Substitutions in a minibinder against arsenate reductase

The target is arsenate reductase from Noviherbaspirillum sp. Root189.

Target sequence: MTITIYHNRRCSKSHEALERVTHFASLHHQEVNVVDYLDTPLNFTQLQALQRQLGVSARDLVRANEEEYMTLRLDQADEHALLQALAATPKLLQRPIVVVDEKAIIARPPELLDTFLSAS

Starting binder: QKLSEEEFERLFKEYLSRLPKGSQLYRSVRNIFRMLIRRYKKNNSLEAVKEFFKLYKIVIKELSDDQ

The two are predicted to dock like this:
């Protein structure tokens, strides 16, 4: 089993999530795939797939507190436009996101991983 | 010691009702609960109760921090 985490090195919640994922993976002999999504951005197709795994709207994937949310008028955007904006402007992506097989979670707060990983 | 499926679902609905609907936290908690319900159906009720309690503590802490 491979645990994938979409990570931002400058985010405290992302760091806490990485620690929890790494600890769990060590105890259960799992592989960890750490993706720095600012360095390796998700494209539109990958974002669609992630949205389905998370079971959320595209709006849930977008950080409303980033300046680009307002300057790009994302409060008025539809699902397709939100995913296009995420592909073009990766800093808008909500983080951290943890994926195990076909299931995913936005780990905010990171403590949600304590139950998500054991329930997977 | 065992919770019935109906009682487990009732407690789940109670906790969800305290979260803002449409929030990411609401959706994340709902998704974890769905996973726990699957595990509960296998007669692992003690483990499910422990995981449910972990989730409950997270929700209560988040609600307190938003005050």
């Amino acid at each position: 089993m491979t645990i994938t985490i979409y990570h931002n090195r400058r985010c405290s919640k992302s760091h806490e999530a990485l620690e929890r994922v790494t600890h769990f993976a060590s105890l259960h002999h799992q592989e960890v795939n750490v993706v720095d999504y600012l360095d390796t951005p998700l494209n539109f197709t990958q974002l669609q797939a992630l949205q389905r795994q998370l079971g959320v709207s595209a709006r849930d994937l977008v950080r409303a507190n980033e300046e680009e949310y307002m300057t790009l008028r994302l409060d008025q955007a539809d699902e397709h436009a939100l995913l296009q904006a995420l592909a073009a402007t990766p800093k808008l992506l909500q983080r951290p996101i943890v994926v195990v097989d076909e299931k995913a979670i936005i780990a905010r707060p990171p403590e949600l991983l304590d139950t998500f990983l054991s329930a997977s | 010691q065992k919770l019935s499926e109906e009682e487990f679902e009732r407690l789940f609905k109670e906790y969800l009702s305290r979260l803002p609907k449409g929030s990411q936290l609401y959706r994340s908690v709902r998704n974890i609960f769905r996973m726990l319900i699957r595990r509960y159906k296998k007669n692992n009720s003690l483990e499910a109760v422990k995981e449910f309690f972990k989730l409950y503590k997270i929700v209560i802490k988040e609600l307190s921090d938003d005050q």

Every structure and binding effect described here is a computational prediction, not a measurement.

Is the S28W/E51H mutant affinity-enhancing, affinity-reducing or neutral?

Result: Strongly affinity-reducing in the prediction, with no reliable pose. In the starting binder, Ser28 in helix 2 fits against target Ile105 and hydrogen-bonds to the target's Ile106 backbone, while Glu51 in helix 3 bonds to target Ser118. Tryptophan may be too bulky here, though histidine could also contribute.

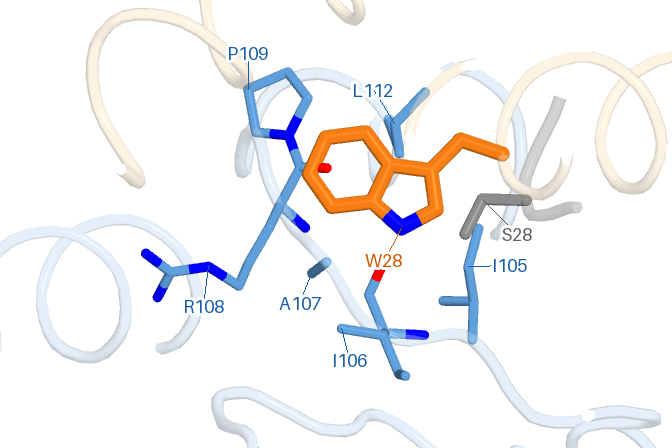
S28W overlaid on the earlier pose near target Ile105 and Ile106, with the old side chain gray, the new one orange and target residues blue. Dashes in these pictures mark polar contacts in a single prediction; a bond that most other predictions lack is treated as absent in the text.

Does binding go down after N31K/E62Q?

Result: No, predicted binding goes up, and this mutant becomes the baseline. In helix 2, binder Asn31 bonds only to the target's Leu54 backbone, whereas the longer lysine also reaches the backbone of target Gln53 and Ala104. Its positive tip plausibly suits carbonyl oxygens. Binder Gln62 in helix 3 keeps glutamate's contact with target Pro109.

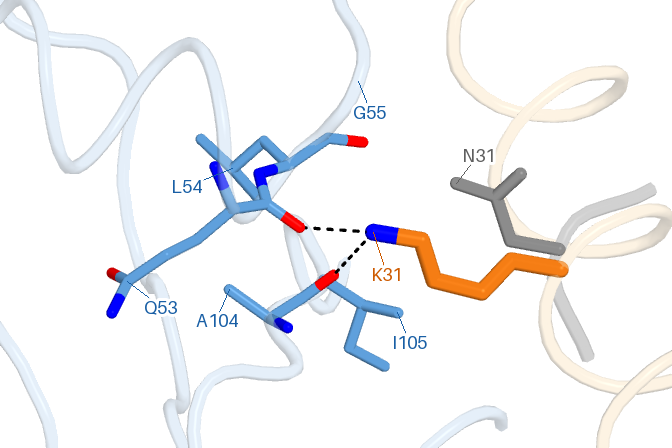
N31K with target Gln53, Leu54 and Ala104.

How is binding affected by L19I/E51D?

Result: Positively, by prediction, and both substitutions join the baseline. Binder position 19, in a loop, has no lasting target contact either way, and the shorter Asp51 retains the hydrogen bond to target Ser118. The contacts do not explain the gain.

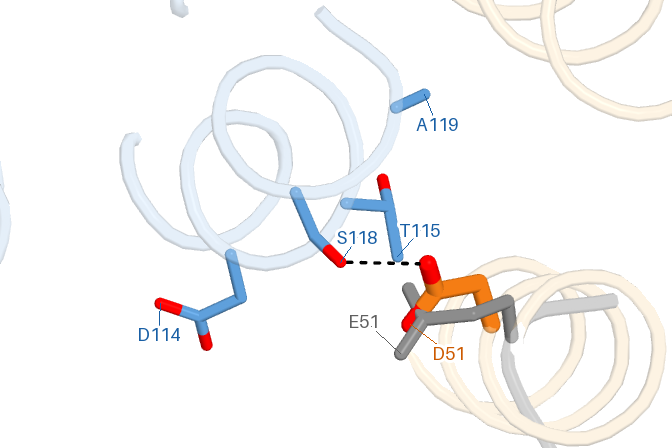
E51D with target Thr115 and Ser118.

With L36N/R39E, would the complex be more or less stable?

Result: Less stable, as modelled. In binder helix 2, Asn36 only grazes target Ala119, against which leucine rests, and Glu39 loses arginine's bond to the target's Ser118 backbone. Unlike arginine, glutamate cannot donate a hydrogen bond to a carbonyl.

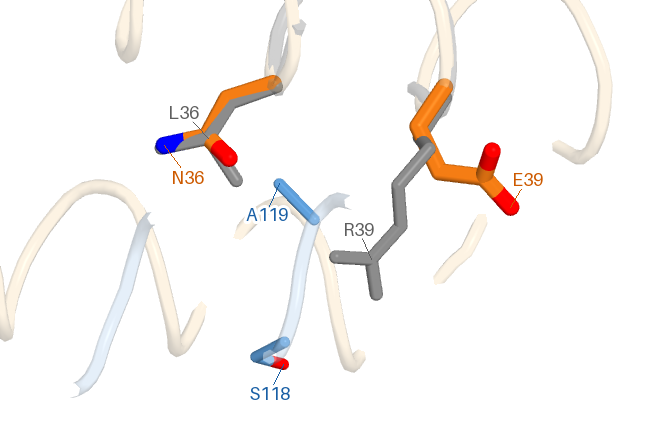
R39E and L36N with target Ser118 and Ala119.

How would you classify Q24S/K31N/Q62E?

Result: Predicted to be affinity-reducing. Binder Gln24 in helix 2 bonds to the backbone of target Ile106 and Arg108, but the short serine merely brushes target Ile106. Binder Asn31 keeps only one of lysine's backbone partners, target Leu54, and Glu62 still meets target Pro109. Lost reach is a plausible cause.

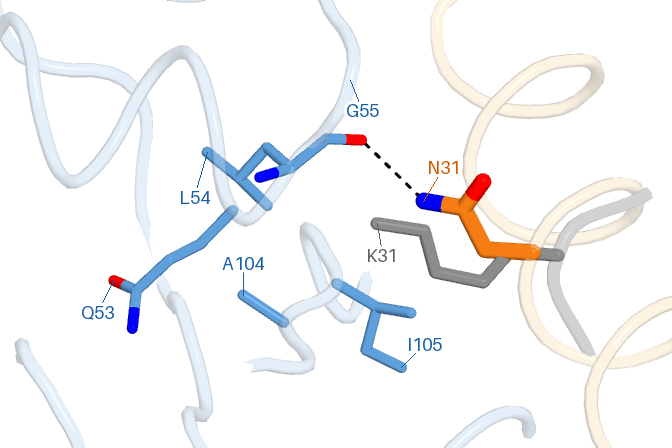
K31N with target Gln53, Leu54 and Ala104.

Does Q24N/I60E weaken binding?

Result: No, computed binding stays about level, and the baseline stands. Binder Asn24 still lies against target Ile106 and trades glutamine's backbone bonds for one to the backbone of target Asp60, which may compensate. Binder position 60, in helix 3, has no persistent target contact either way.

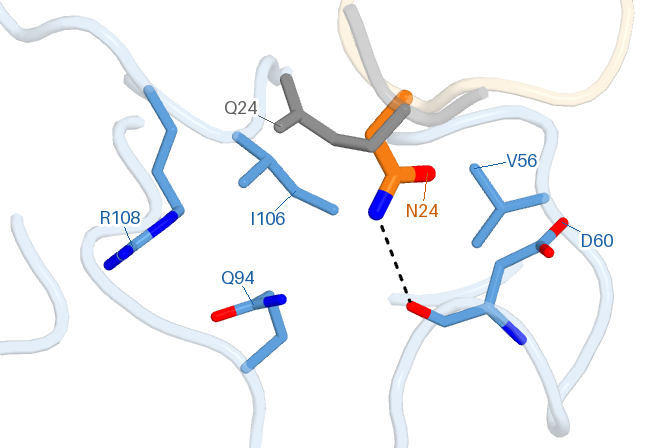
Q24N with target Asp60, Ile106 and Arg108.

What does G22N/R39I do to binding?

Result: It lowers predicted binding sharply. Binder Ile39 leans on target Ala119 but cannot make arginine's bond to the target's Ser118 backbone. In the binder's loop, Asn22 loses glycine's faint contact with target Asp60 and may restrict the turn. Either substitution could be responsible.

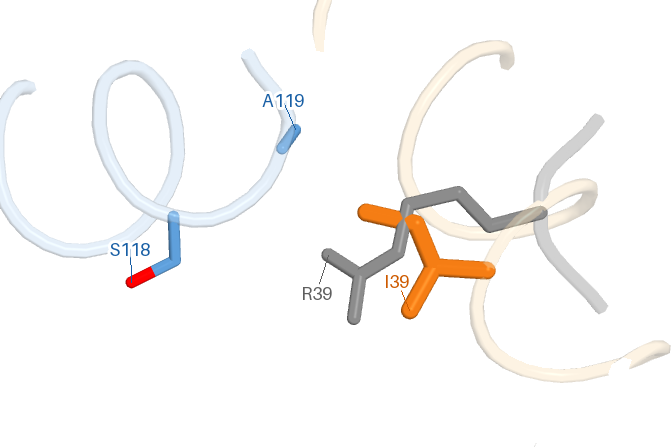
R39I with target Ser118 and Ala119.

Would S28T/K31I/M35I make the complex more or less stable?

Result: Much less stable in the model, which finds no dependable pose. Binder Met35 in helix 2 normally spans target Lys103, Phe116, Ala119 and Ser120. Isoleucine is shorter and stiffer, and at binder position 31 it cannot replace lysine's hydrogen bonds. All three new side chains also branch near the backbone, which could strain the helix.

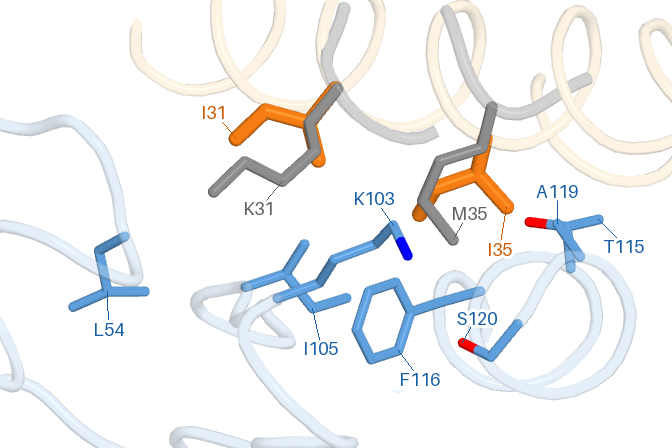
K31I and M35I overlaid on the earlier pose near target Leu54, Ile105 and Phe116.

Is L25Y/K54H enhancing, reducing or neutral for affinity?

Result: Reducing, according to the prediction. In binder helix 2, Tyr25 settles against target Pro109 and Leu112, which leucine only skims. In helix 3, His54 keeps lysine's contact with target Thr115 and adds a hydrogen bond to target Asp114. These added contacts leave the loss unexplained.

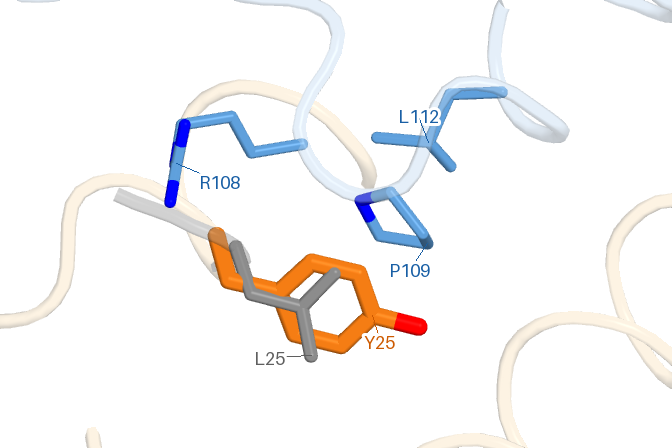
L25Y with target Arg108, Pro109 and Leu112.

Does binding fall with K31N/Q62E alone?

Result: No, it is predicted to stay roughly level, and the baseline is kept. Binder Asn31 now bonds to the backbone of target Leu54 and Ala104, Arg30 picks up the target's Gly55 backbone, and Glu62 retains target Pro109. This points to Q24S as the costly part of Q24S/K31N/Q62E, and casts doubt on how much the binder's Lys31 and Gln62 add here.

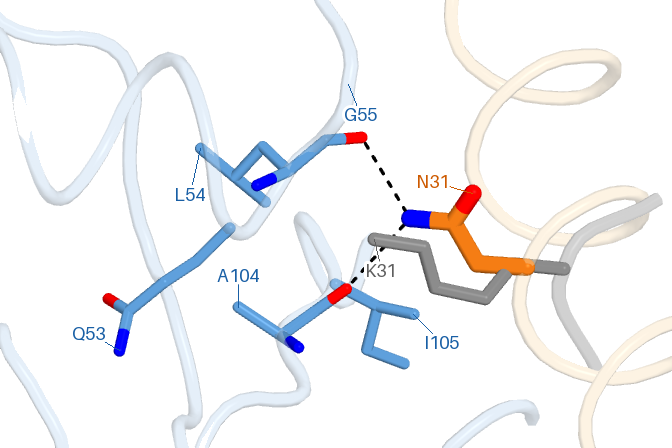
K31N with target Leu54, Gly55 and Ala104.

How does binding respond to R27N/E47K/I60L?

Result: Positively in the computation, and all three enter the baseline. In binder helix 2, Asn27 gives up arginine's salt bridge with target Asp60 and rests on target Val56. In helix 3, Lys47 bonds to target Ser118, where glutamate has no lasting contact, while position 60 still has none. Binder Arg39 also gains bonds to the backbone of target Ala119 and Ser120. A better grip on the target's C-terminus may outweigh the lost salt bridge.

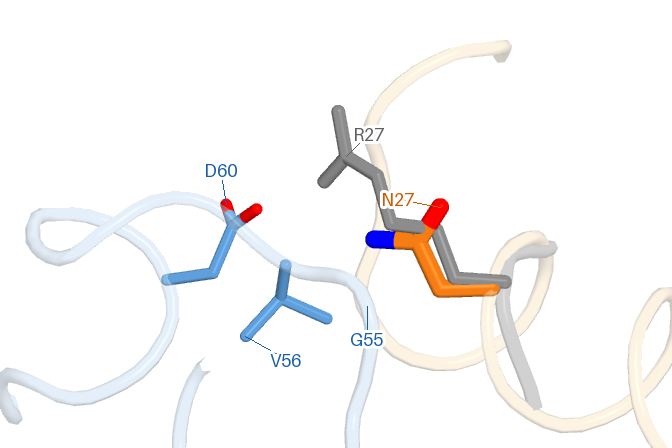
R27N with target Val56 and Asp60.

Is the complex more or less stable with L25G/L55N?

Result: Far less stable, by prediction, and the pose moves. Binder Asn55 in helix 3 loses leucine's contact with target Thr115, Gly25 only grazes target Arg108, and Gln24 lets go of the backbone of target Ile106 and Arg108. Both leucines may help position the binder's helices.

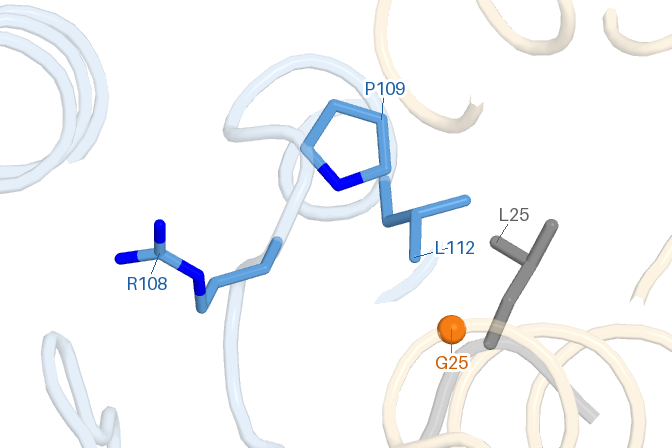
L25G with target Arg108, Pro109 and Leu112.

Which class fits L25Y/L55A/I58T: enhancing, reducing or neutral?

Result: Strongly affinity-reducing, as computed. Binder Ala55 leaves target Thr115, and Thr58 in helix 3 keeps target Glu111 but swaps isoleucine's contact with target Leu112 for Pro109. Binder Tyr25 meets target Arg108 and Pro109, while Gln24 loses its backbone bonds. The smaller helix 3 side chains probably cover the target's nonpolar surface less well.

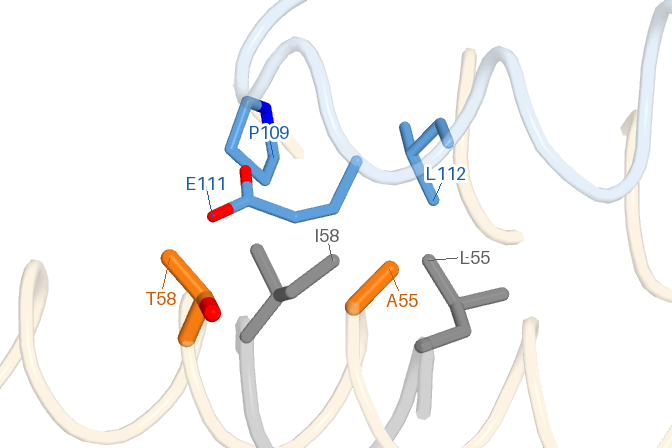
I58T and L55A near target Pro109, Glu111 and Leu112, with the old binder overlaid on the new pose.

Does binding drop after S28T/I32A/L36F?

Result: Yes, predicted binding drops steeply, and no trustworthy pose emerges. Binder Ile32 in helix 2 sits among target Ile105, Leu112, Thr115 and Phe116, a largely hydrophobic patch that alanine would leave underfilled. The binder's larger Thr28 and Phe36 might also crowd target Ile105 and Ala119.

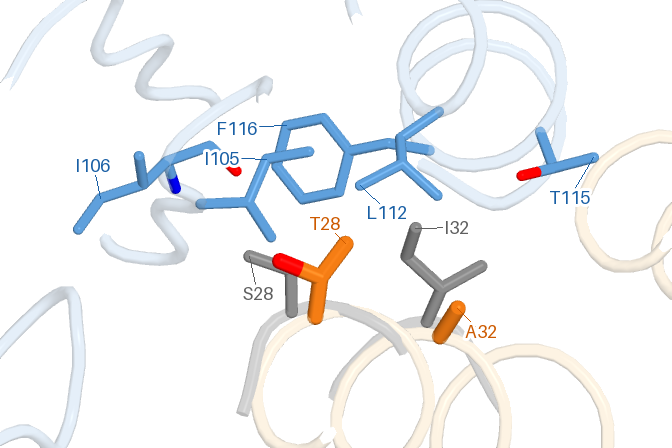
I32A and S28T overlaid on the earlier pose near target Ile105, Ile106 and Phe116.

How is binding affected by V29H/I32M/Q62I?

Result: Very negatively in the model, with no convincing pose. Methionine at binder position 32 is hydrophobic but may lack the shape this patch needs. Histidine also adds polar bulk where binder Val29, in helix 2, skims target Leu112, and isoleucine replaces binder Gln62 beside target Pro109. Their effects cannot be separated.

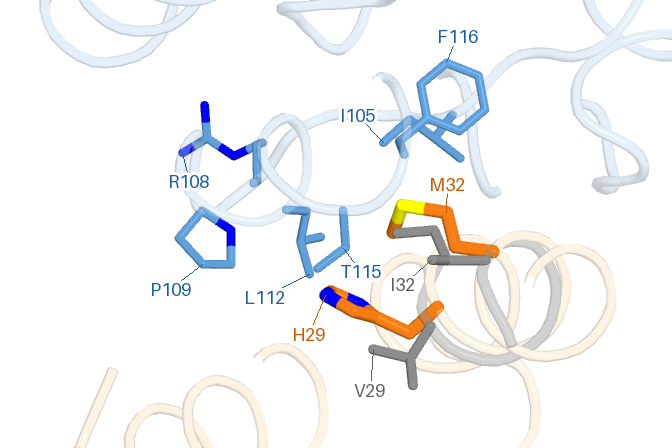
I32M and V29H overlaid on the earlier pose near target Ile105, Leu112 and Phe116.

Would I32V/D51Y/Q62E leave the complex more or less stable?

Result: Much less stable, the prediction says. Binder Val32, one carbon smaller, keeps target Thr115 and Phe116 but loses Ile105 and Leu112. Binder Tyr51 keeps the bond to target Ser118 and adds packing, but Lys47 loses its own bond there. Binder Glu62 still touches target Pro109. An underfilled patch is a plausible cause, though tyrosine may contribute.

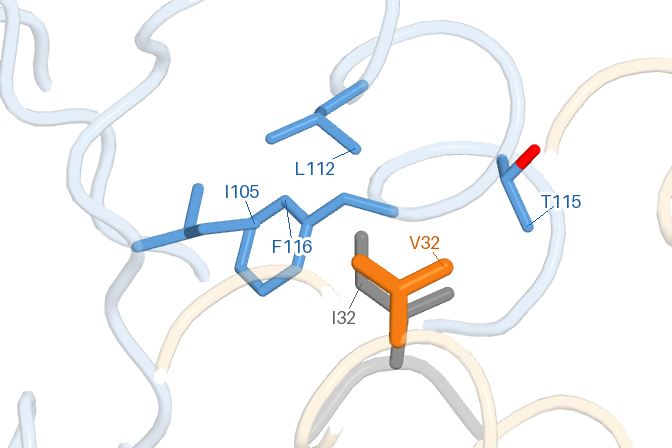
I32V with target Ile105, Leu112, Thr115 and Phe116.

How does G22L/N27S/K31D classify?

Result: Predicted to be strongly affinity-reducing. Binder Asp31 loses all of lysine's contacts, plausibly because its negative charge is repelled by carbonyls that lysine and asparagine can both bond to. Binder Ser27 only brushes target Val56 and Asp60, and Leu22 has no lasting target contact. The binder's Arg39 and Lys47 also lose hydrogen bonds.

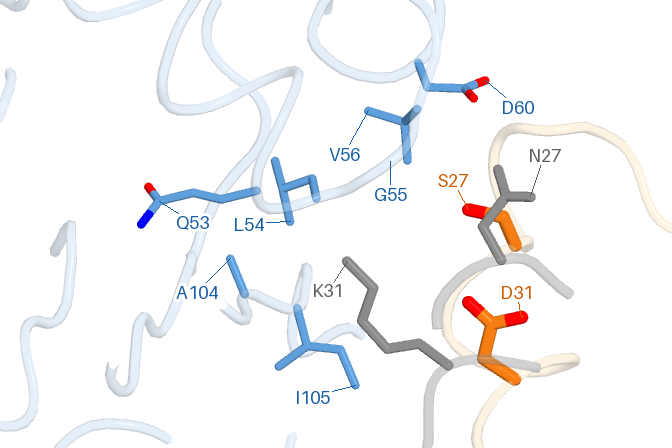
K31D and N27S with target Gln53, Leu54, Val56 and Ala104.

Does N27D/R39L/L55Q lower binding?

Result: Yes, computed binding falls a long way, without a reliable pose. Binder Leu39 cannot reproduce arginine's bonds to the target's C-terminal backbone, Gln55 puts a polar group where leucine meets target Thr115, and Asp27 may repel target Asp60. Any of these could contribute.

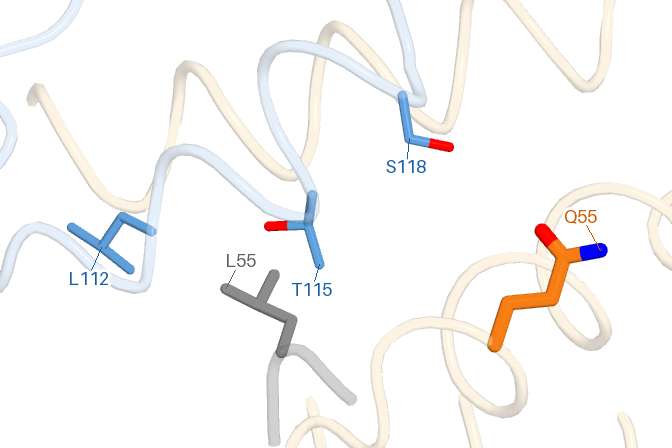
L55Q overlaid on the earlier pose near target Leu112, Thr115 and Ser118.

What happens to binding with K31R/L55I?

Result: Little changes in the prediction, and the baseline stays. Binder Arg31 keeps the backbone bonds to target Gln53 and Leu54 but not Ala104, while Ile55 retains target Thr115 and adds Leu112. Binder Lys54 gains a salt bridge with target Asp114, and Ile32 loses target Ile105. Keeping the charge at 31 and hydrophobic bulk at 55 seems to let these shifts balance.

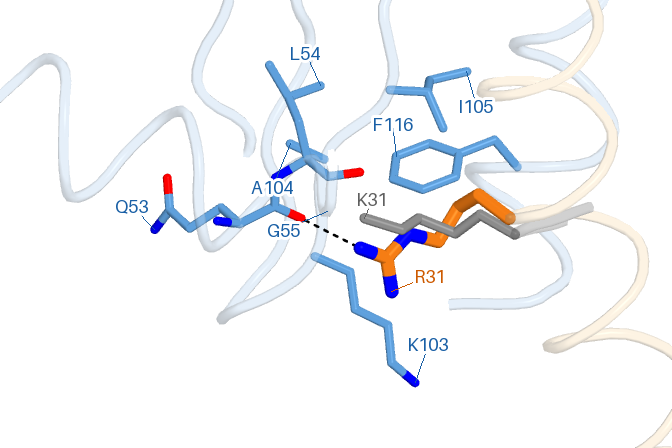
K31R with target Gln53, Leu54, Ala104 and Ile105.

The best design overall carries L19I/R27N/N31K/E47K/E51D/I60L/E62Q. Its interface is confidently modelled, and it is predicted to bind far better than the starting binder.

Final binder: QKLSEEEFERLFKEYLSRIPKGSQLYNSVRKIFRMLIRRYKKNNSLKAVKDFFKLYKIVLKQLSDDQ

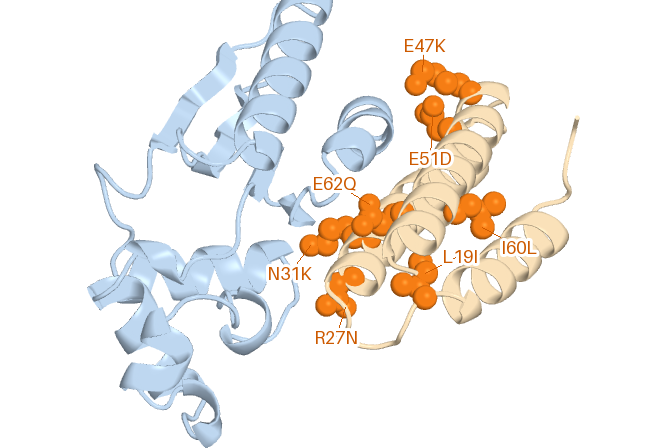
The final complex, with the target pale blue, the binder pale orange and side chains that differ from the start as orange spheres.

What does this target want from a binder?

The predictions favor a closely fitted hydrophobic center, with binder Ile32 against target Ile105, Leu112, Thr115 and Phe116, supported by Met35, Leu36, Ile58 and leucine or isoleucine at 55. Around it, they favor hydrogen-bond donors facing the target's backbone: glutamine or asparagine at binder position 24, a small serine at 28, lysine, arginine or asparagine at 31, and arginine at 39. The best design also holds target Ser118 with the binder's Lys47 and Asp51, and needs no salt bridge to target Asp60.

The predictions disfavor serine at binder position 24, extra bulk at 28, acids at 31 or 39, replacements for Ile32, hydrophobic residues at 39, and small or polar ones at 55. Most of these appear only alongside other substitutions, so each preference is an inference.